The target was vacuolar protein sorting-associated protein 26: MFFNFFFQVRNYSPLPSINNSIKMEVGIEDCLHIEFEYSKSKYHLKDVIVGKIYFLLVRIKIKNMELEIRRRESTGSGPNTYVETETLAKFELMDGAPVRGESIPVRLFLTPYELTPTYRNINNKFSVKYYLNLVLVDEEDRRYFKQQEINMFRLDETPQPS

The starting design was a 73-residue minibinder: MTKEELADKAMTIAQDYAEEYFGDAGDTKEQVFKFQFGDVEFIWIVDVPEDVDEDVKEEFAEKAAEEVEELLQ

Predicted structure:
Amino acid sequence: MFFNFFFQVRNYSPLPSINNSIKMEVGIEDCLHIEFEYSKSKYHLKDVIVGKIYFLLVRIKIKNMELEIRRRESTGSGPNTYVETETLAKFELMDGAPVRGESIPVRLFLTPYELTPTYRNINNKFSVKYYLNLVLVDEEDRRYFKQQEINMFRLDETPQPS
Amino acid sequence: MTKEELADKAMTIAQDYAEEYFGDAGDTKEQVFKFQFGDVEFIWIVDVPEDVDEDVKEEFAEKAAEEVEELLQ
Repeated sequence: MFFNFFFQVRNYSPLPSINNSIKMEVGIEDCLHIEFEYSKSKYHLKDVIVGKIYFLLVRIKIKNMELEIRRRESTGSGPNTYVETETLAKFELMDGAPVRGESIPVRLFLTPYELTPTYRNINNKFSVKYYLNLVLVDEEDRRYFKQQEINMFRLDETPQPS
Repeated sequence: MTKEELADKAMTIAQDYAEEYFGDAGDTKEQVFKFQFGDVEFIWIVDVPEDVDEDVKEEFAEKAAEEVEELLQ
């Protein structure tokens, strides 16, 4: 079996988000620079994710772009953690090559999916985490992906006394 | 295994190792990791702590790649 890998340090110095926008960047030096900007890090279970994707540099031919929602559930005991990850939703964002300087509006309705709230357990006994996963495929079948955590909550959720 | 199935599993493996190596990090920088499995290339873009050692990043990449390769055996 033969594989190659190498590291690339990216020095993106994104400006601080002054407008409460959150950015997910996909950047490969001299090749690709995409920003997905969305308005918040927390969404209720039937919310709409609203944002925009900017194509700042595109020197490769992208044939497909998807945004996925993934859920990671973990339970831990000692040094071993048991993890289960599930892709809950896939959204195709384009079906053609973007032009540099273009932007694409994004509206992702969460209503059709059976989501549960984010849960972070102190001491890592049990957790449920969600991620936005941006996936691009170029014409040479290279796959590019970046994940960024988002939080899900239930609208009527009230803190419970323990 | 289809390319889509491989991609889903590879993304899960990368996420698990990133959580183990870089979870709960404060200030991060975007780091690009490039992997080749047969004729399929994956490019993982990961937020990595700003001051992490190069050796730690190499270990992360090696461990993740090894686990993906085991899926192909």

The site lay mostly on the target's strands, where V135, Y144 and F145 offered nonpolar surface among charged residues such as R70, R72, K129, D141, R143 and K146. The binder laid its first helix across this surface and paired its second strand with the backbone of target R143 and F145.

All structures and binding outcomes here were computed, and none was measured. Each candidate carried one or more replacements in the binder and was compared with the current lead, the best design up to that point.

The first candidate combined Q to I at position 15, Q to H at 31, V to Q at 32 and E to V at 62. Basically, predicted binding did not move, and the start remained the lead. On the first helix, isoleucine gave up a hydrogen bond to target Q147 but added packing against R70. Binder Q32 gained a hydrogen bond to the backbone of target G27, so gains and losses may have balanced.

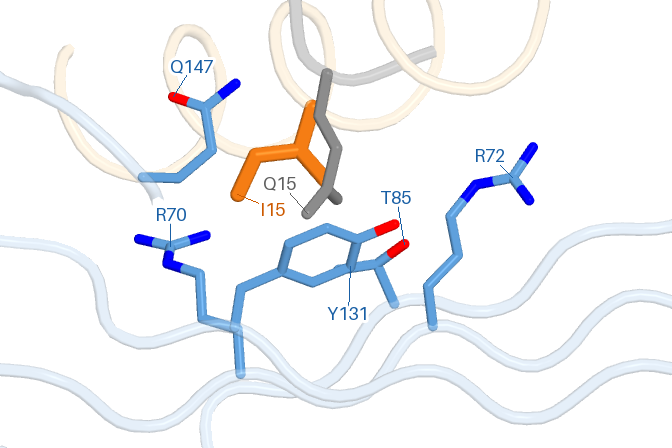
Q to I at position 15 near target R70, Y131 and Q147, with the old side chain gray, the new one orange and target residues blue. These views use one predicted model apiece and draw its polar contacts as dashes; the discussion ignores those that don't recur across predictions.

The variant with F to W at position 42 was predicted to bind about as tightly as the current lead and was not kept. On the second strand, the larger ring still met target R143 but lost F145, so extra bulk brought no evident benefit.

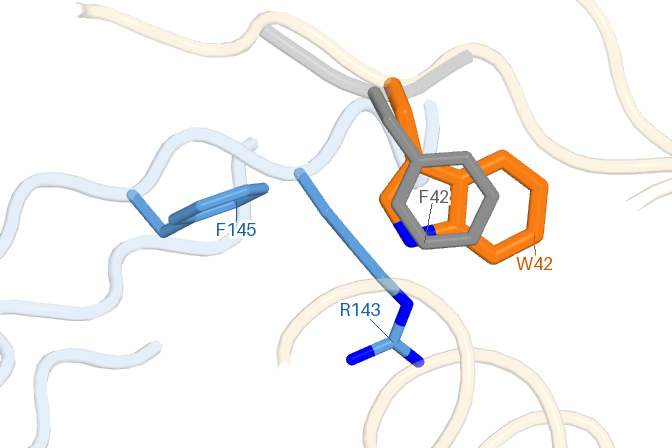
F to W at position 42, with target R143 and F145.

With T to Y at position 12 in place, modelled binding was weaker. Tyrosine packed against target R70 and T85 and hydrogen-bonded to T87, but lost threonine's hydrogen bond to R70. A small polar side chain seemed to suit this helix position better.

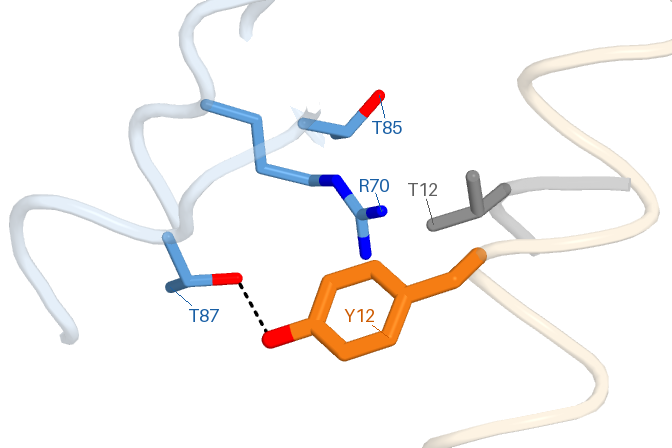
T to Y at position 12, with target R70, T85 and T87.

When E to R at position 69 was applied, binding was expected to stay about the same, and the lead stood. Neither side chain at this second-helix position engaged the target steadily, which probably explained why reversing the charge mattered little.

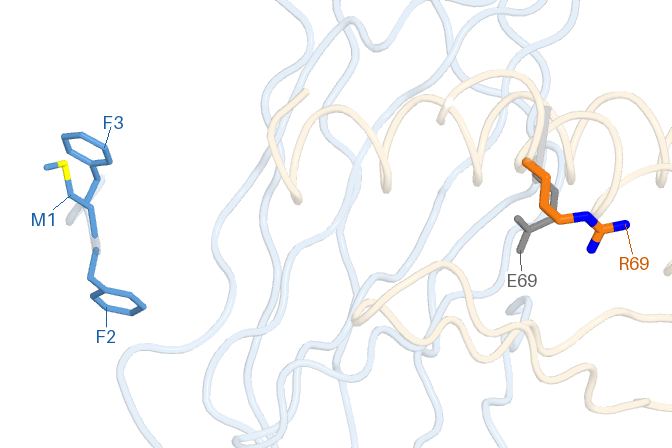
E to R at position 69, with target M1, F2 and F3.

Together, M to W at position 11, Q to V at 15, K to A at 34 and F to I at 35 pushed predicted binding downward. Tryptophan spread across target R70, Y131, F145 and their neighbours and hydrogen-bonded to N133. However, the hydrogen bonds from binder position 15 to target Q147 and from binder T12 to target R70 disappeared. The ring may have crowded the helix face, though its effect was not isolated.

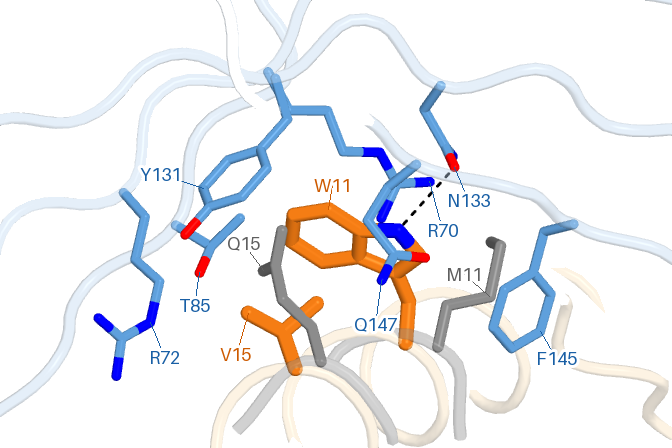
M to W at position 11 and Q to V at 15, with target R70, N133, F145 and Q147.

The candidate with D to K at position 16, K to M at 29, F to L at 33 and D to P at 47 was predicted to bind less tightly than the current lead. Removing the aspartates broke salt bridges to target R72 and K146. New packing by binder M29 and L33 near the target's N-terminus apparently did not compensate.

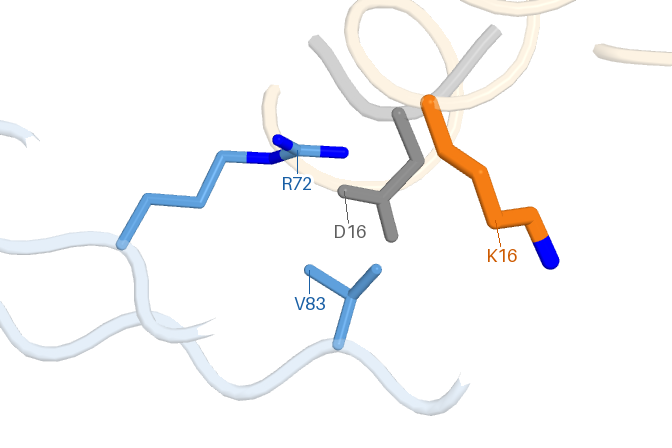
D to K at position 16, with target R72 and V83.

With F to L at position 42, computed binding was stronger, and this candidate became the lead. Leucine kept the packing against target R143 and F145, while binder I45 gained contact with target V26 and binder Q15 lost its hydrogen bond to target Q147. A smaller side chain that still reached both partners may have let the strand settle better.

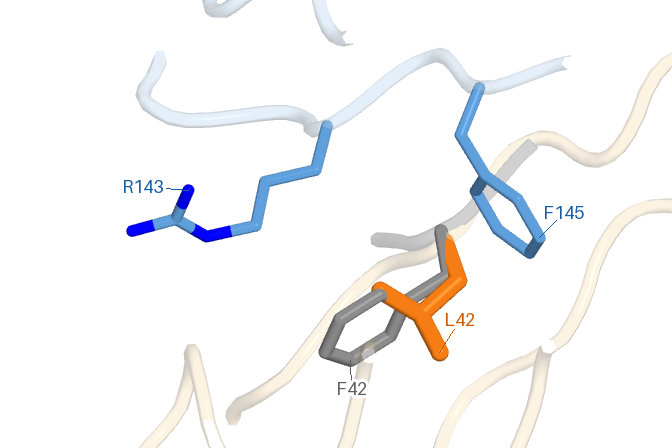
F to L at position 42, with target R143 and F145.

When D to S at position 8, M to F at 11, V to A at 32 and L to V at 42 were applied, binding was expected to weaken greatly. Valine no longer reached target R143, and binder E30 lost contact with target V26 and G27. Serine removed a like-charge pairing with target E68 and hydrogen-bonded to R70, so some changes looked helpful. No single replacement could be blamed.

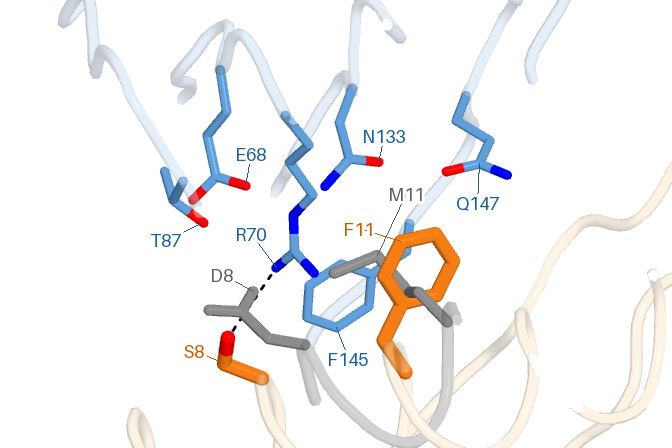
M to F at position 11 and D to S at 8, with target E68, R70 and F145.

Changing K to Y at position 3 lowered predicted binding. Lysine, near the start of the first helix, had formed a salt bridge with target D141. Neutral tyrosine found no lasting contact, which suggested that the charge pair mattered.

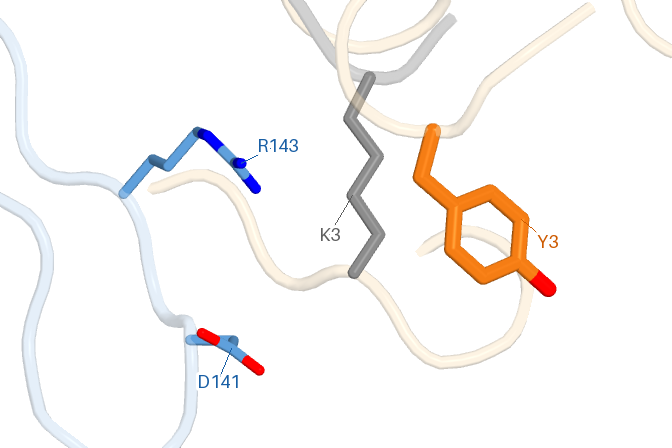
K to Y at position 3, with target D141 and R143.

The variant with A to D at position 7 was predicted to bind far less tightly than the current lead. Alanine had only grazed target R143, whereas aspartate packed against it and formed a salt bridge. These contacts did not explain the loss. Possibly, stripping water from a charge in a tight space was costly, or aspartate destabilized the helix.

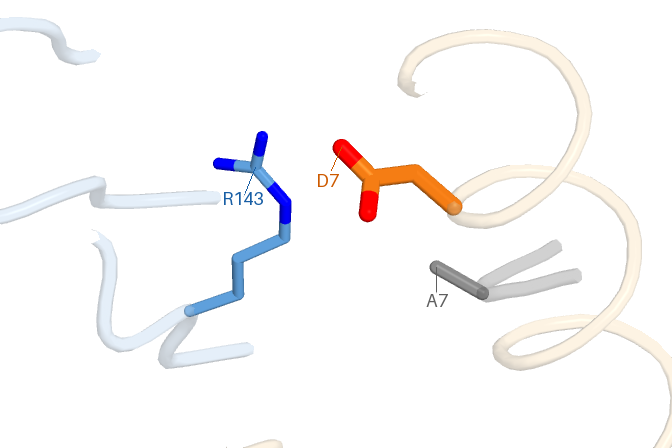
A to D at position 7, with target R143.

With E to P at position 41 in place, modelled binding was stronger, and the replacement was carried forward. Proline preserved the packing against target R142 and the backbone hydrogen bond with R143, and added contact with D141. Its ring may have stiffened the second strand in a useful shape, and removing an acid near target D141 may also have helped.

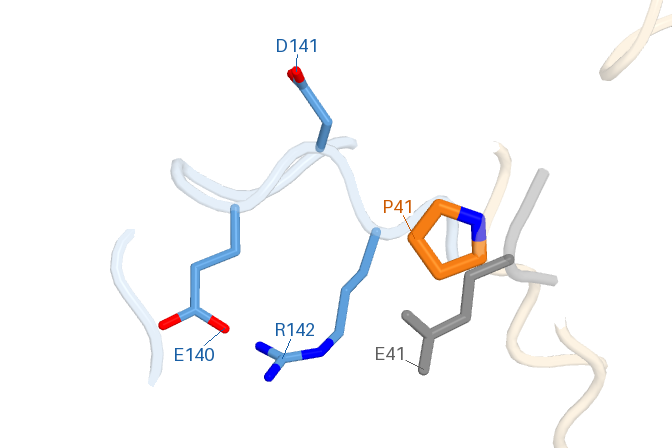
E to P at position 41, with target E140, D141 and R142.

When E to D at position 20, G to E at 26, V to L at 40 and W to M at 44 were applied, binding was expected to strengthen, and all four entered the lead. Aspartate kept the salt bridge to target R72, and methionine kept the packing against target F145. Leucine brushed target R143, while the loop glutamate had no stable partner. Binder E30 shifted toward target M24 and E25, suggesting a subtle refitting that no one replacement could claim.

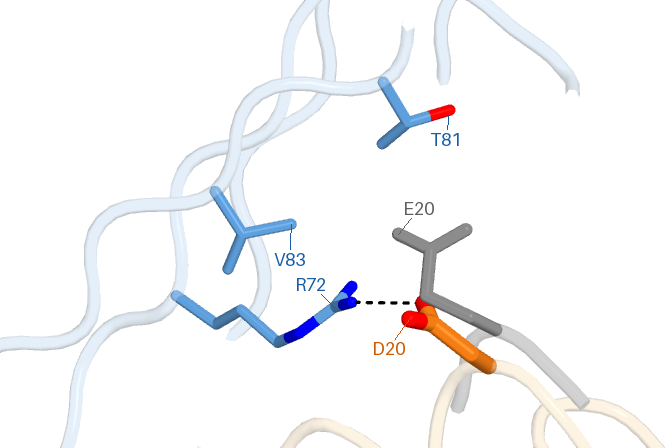
E to D at position 20, with target R72, T81 and V83.

Basically, K to R at position 29 left predicted binding where it was, and lysine stayed. This first-strand position went from no regular contact to a glancing one with target N11, apparently too little to matter.

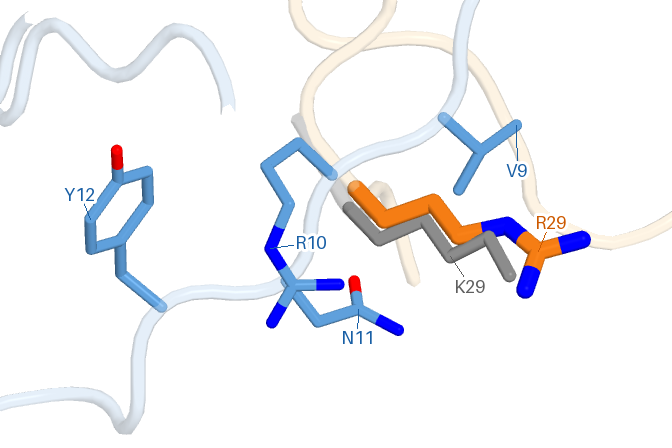
K to R at position 29, with target V9, R10, N11 and Y12.

The candidate with D to Q at position 20 was predicted to bind about as tightly as the current lead and was set aside. The salt bridge to target R72 gave way to a faint contact. It seemed dispensable, perhaps because binder D16 also paired with that arginine.

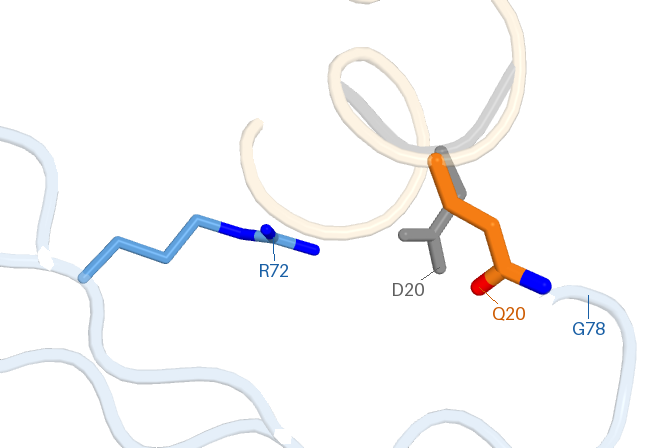
D to Q at position 20, with target R72 and G78.

With K to A at position 57, computed binding was about the same, and the lead was unchanged. Neither residue at this second-helix position held on to the target, so shortening the side chain probably sacrificed little.

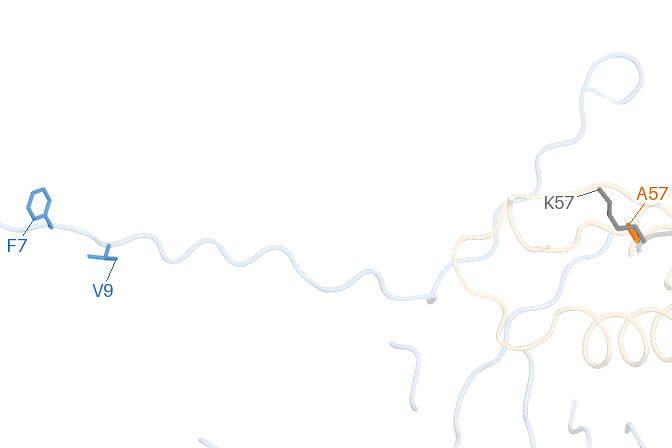
K to A at position 57, with target F7 and V9.

When Q to L at position 15, E to Q at 30, P to D at 41 and A to S at 64 were applied, predicted binding held roughly level, and none was retained. Leucine lost hydrogen bonds to target R70 and N133, and aspartate lost contact with target D141. The binder shifted, with Q30 hydrogen-bonding to target K146 in place of a salt bridge. Relief of repulsion from target E25 may have offset the losses.

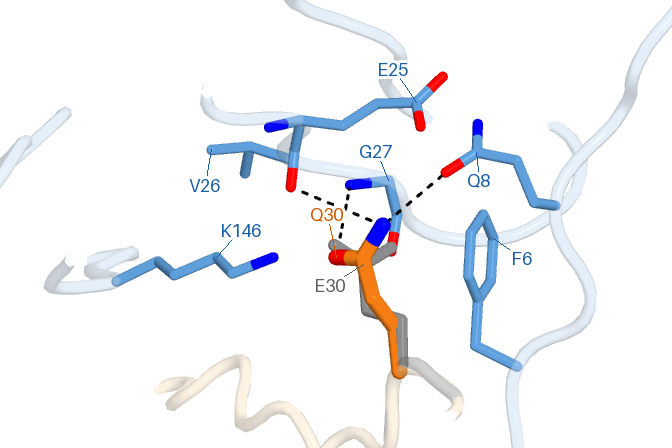
E to Q at position 30, with the old binder laid onto the new pose, near target E25, G27 and K146.

Combining D to L at position 16, E to I at 19, F to M at 33 and K to Y at 34 drove predicted binding sharply downward. The new helix residues still packed against target R72, but the salt bridges to target R72 and K129 and hydrogen bonds to T85 and Y131 were gone. Binder positions 33 and 34 had no steady partners before or after, making the missing acids the likelier cause.

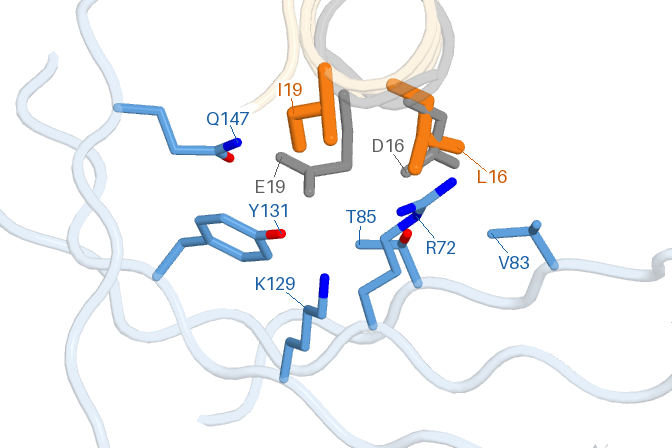
E to I at position 19 and D to L at 16, with target R72, T85, K129 and Y131.

The variant with E to N at position 30 was predicted to bind about as tightly as the current lead, which stayed in place. In a shifted pose, asparagine hydrogen-bonded to the backbone of target E25 and G27. Attraction to target K146 and repulsion from target E25 vanished together and may have cancelled.

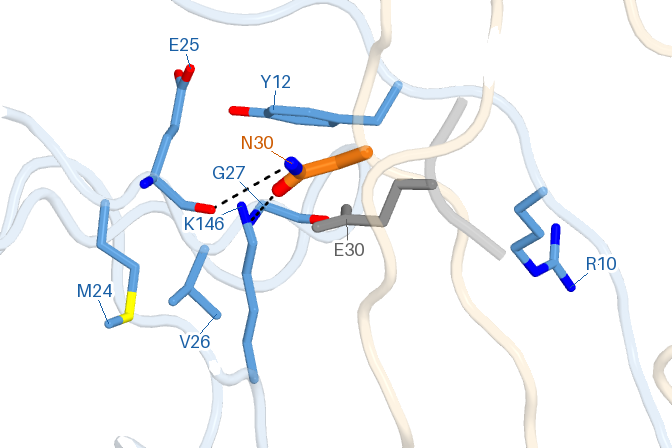
E to N at position 30, with target E25, G27 and K146.

With T to Q at position 12, F to Q at 35, I to M at 43 and M to L at 44, modelled binding was far weaker. Binder position 12 lost its hydrogen bond to target R70, position 43 lost packing against target R142, and position 44 only skimmed target F145. The salt bridge from binder K3 to target D141 also broke. Both helix and strand seemed disturbed, so the cause could not be narrowed down.

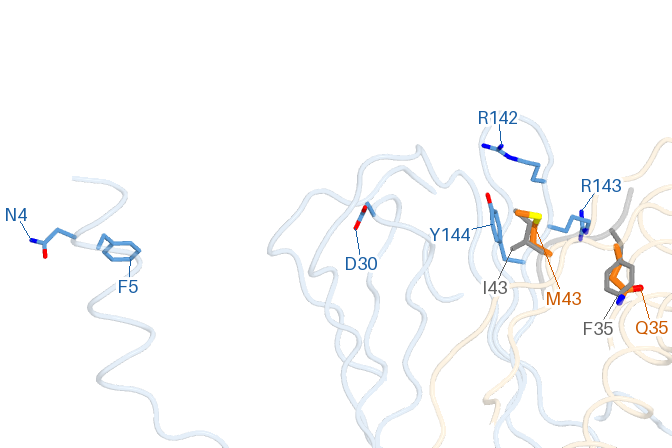
I to M at position 43 and F to Q at 35, with target F5, R142, R143 and Y144.

The best design overall carried E to D at position 20, G to E at 26, V to L at 40, E to P at 41, F to L at 42 and W to M at 44. It was predicted to bind far better than the start, with a confidently modelled interface.

Its sequence was: MTKEELADKAMTIAQDYAEDYFGDAEDTKEQVFKFQFGDLPLIMIVDVPEDVDEDVKEEFAEKAAEEVEELLQ

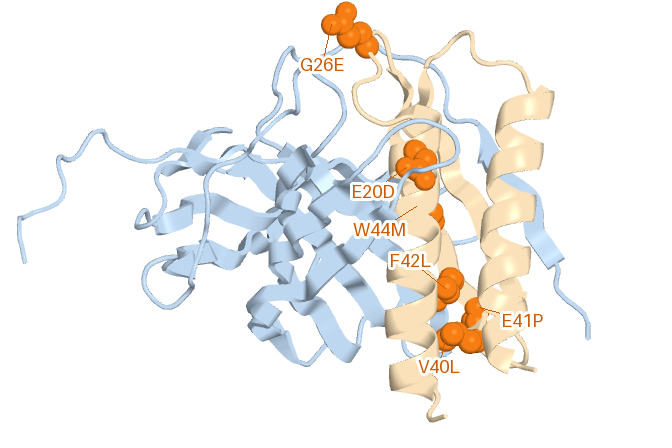
The final complex, with the target pale blue, the binder pale orange and side chains that differ from the start as orange spheres.

The predictions favored a binder whose second strand paired with target R143 and F145 and covered the nearby surface with moderately sized nonpolar side chains. Proline at 41 and leucine at 42 each helped individually, and binder I43, M44 and I45 completed the strip. Tryptophan at 42 added nothing, while valine there belonged to a candidate with much weaker predicted binding.

On the first helix, the predictions favored K3 opposite target D141, a small uncharged A7, and T12 hydrogen-bonded to target R70. They also supported keeping binder M11 over target F145, and the acids D16, E19 and D47 facing target R72, K129 and K146, although that evidence came from combined replacements. Positions 20, 29, 30, 57 and 69 tolerated the single replacements tried. The changes to avoid were aspartate at 7, tyrosine at 3 or 12 and, less certainly, aromatic bulk at 11 or nonpolar residues in place of the acids at 16 and 19.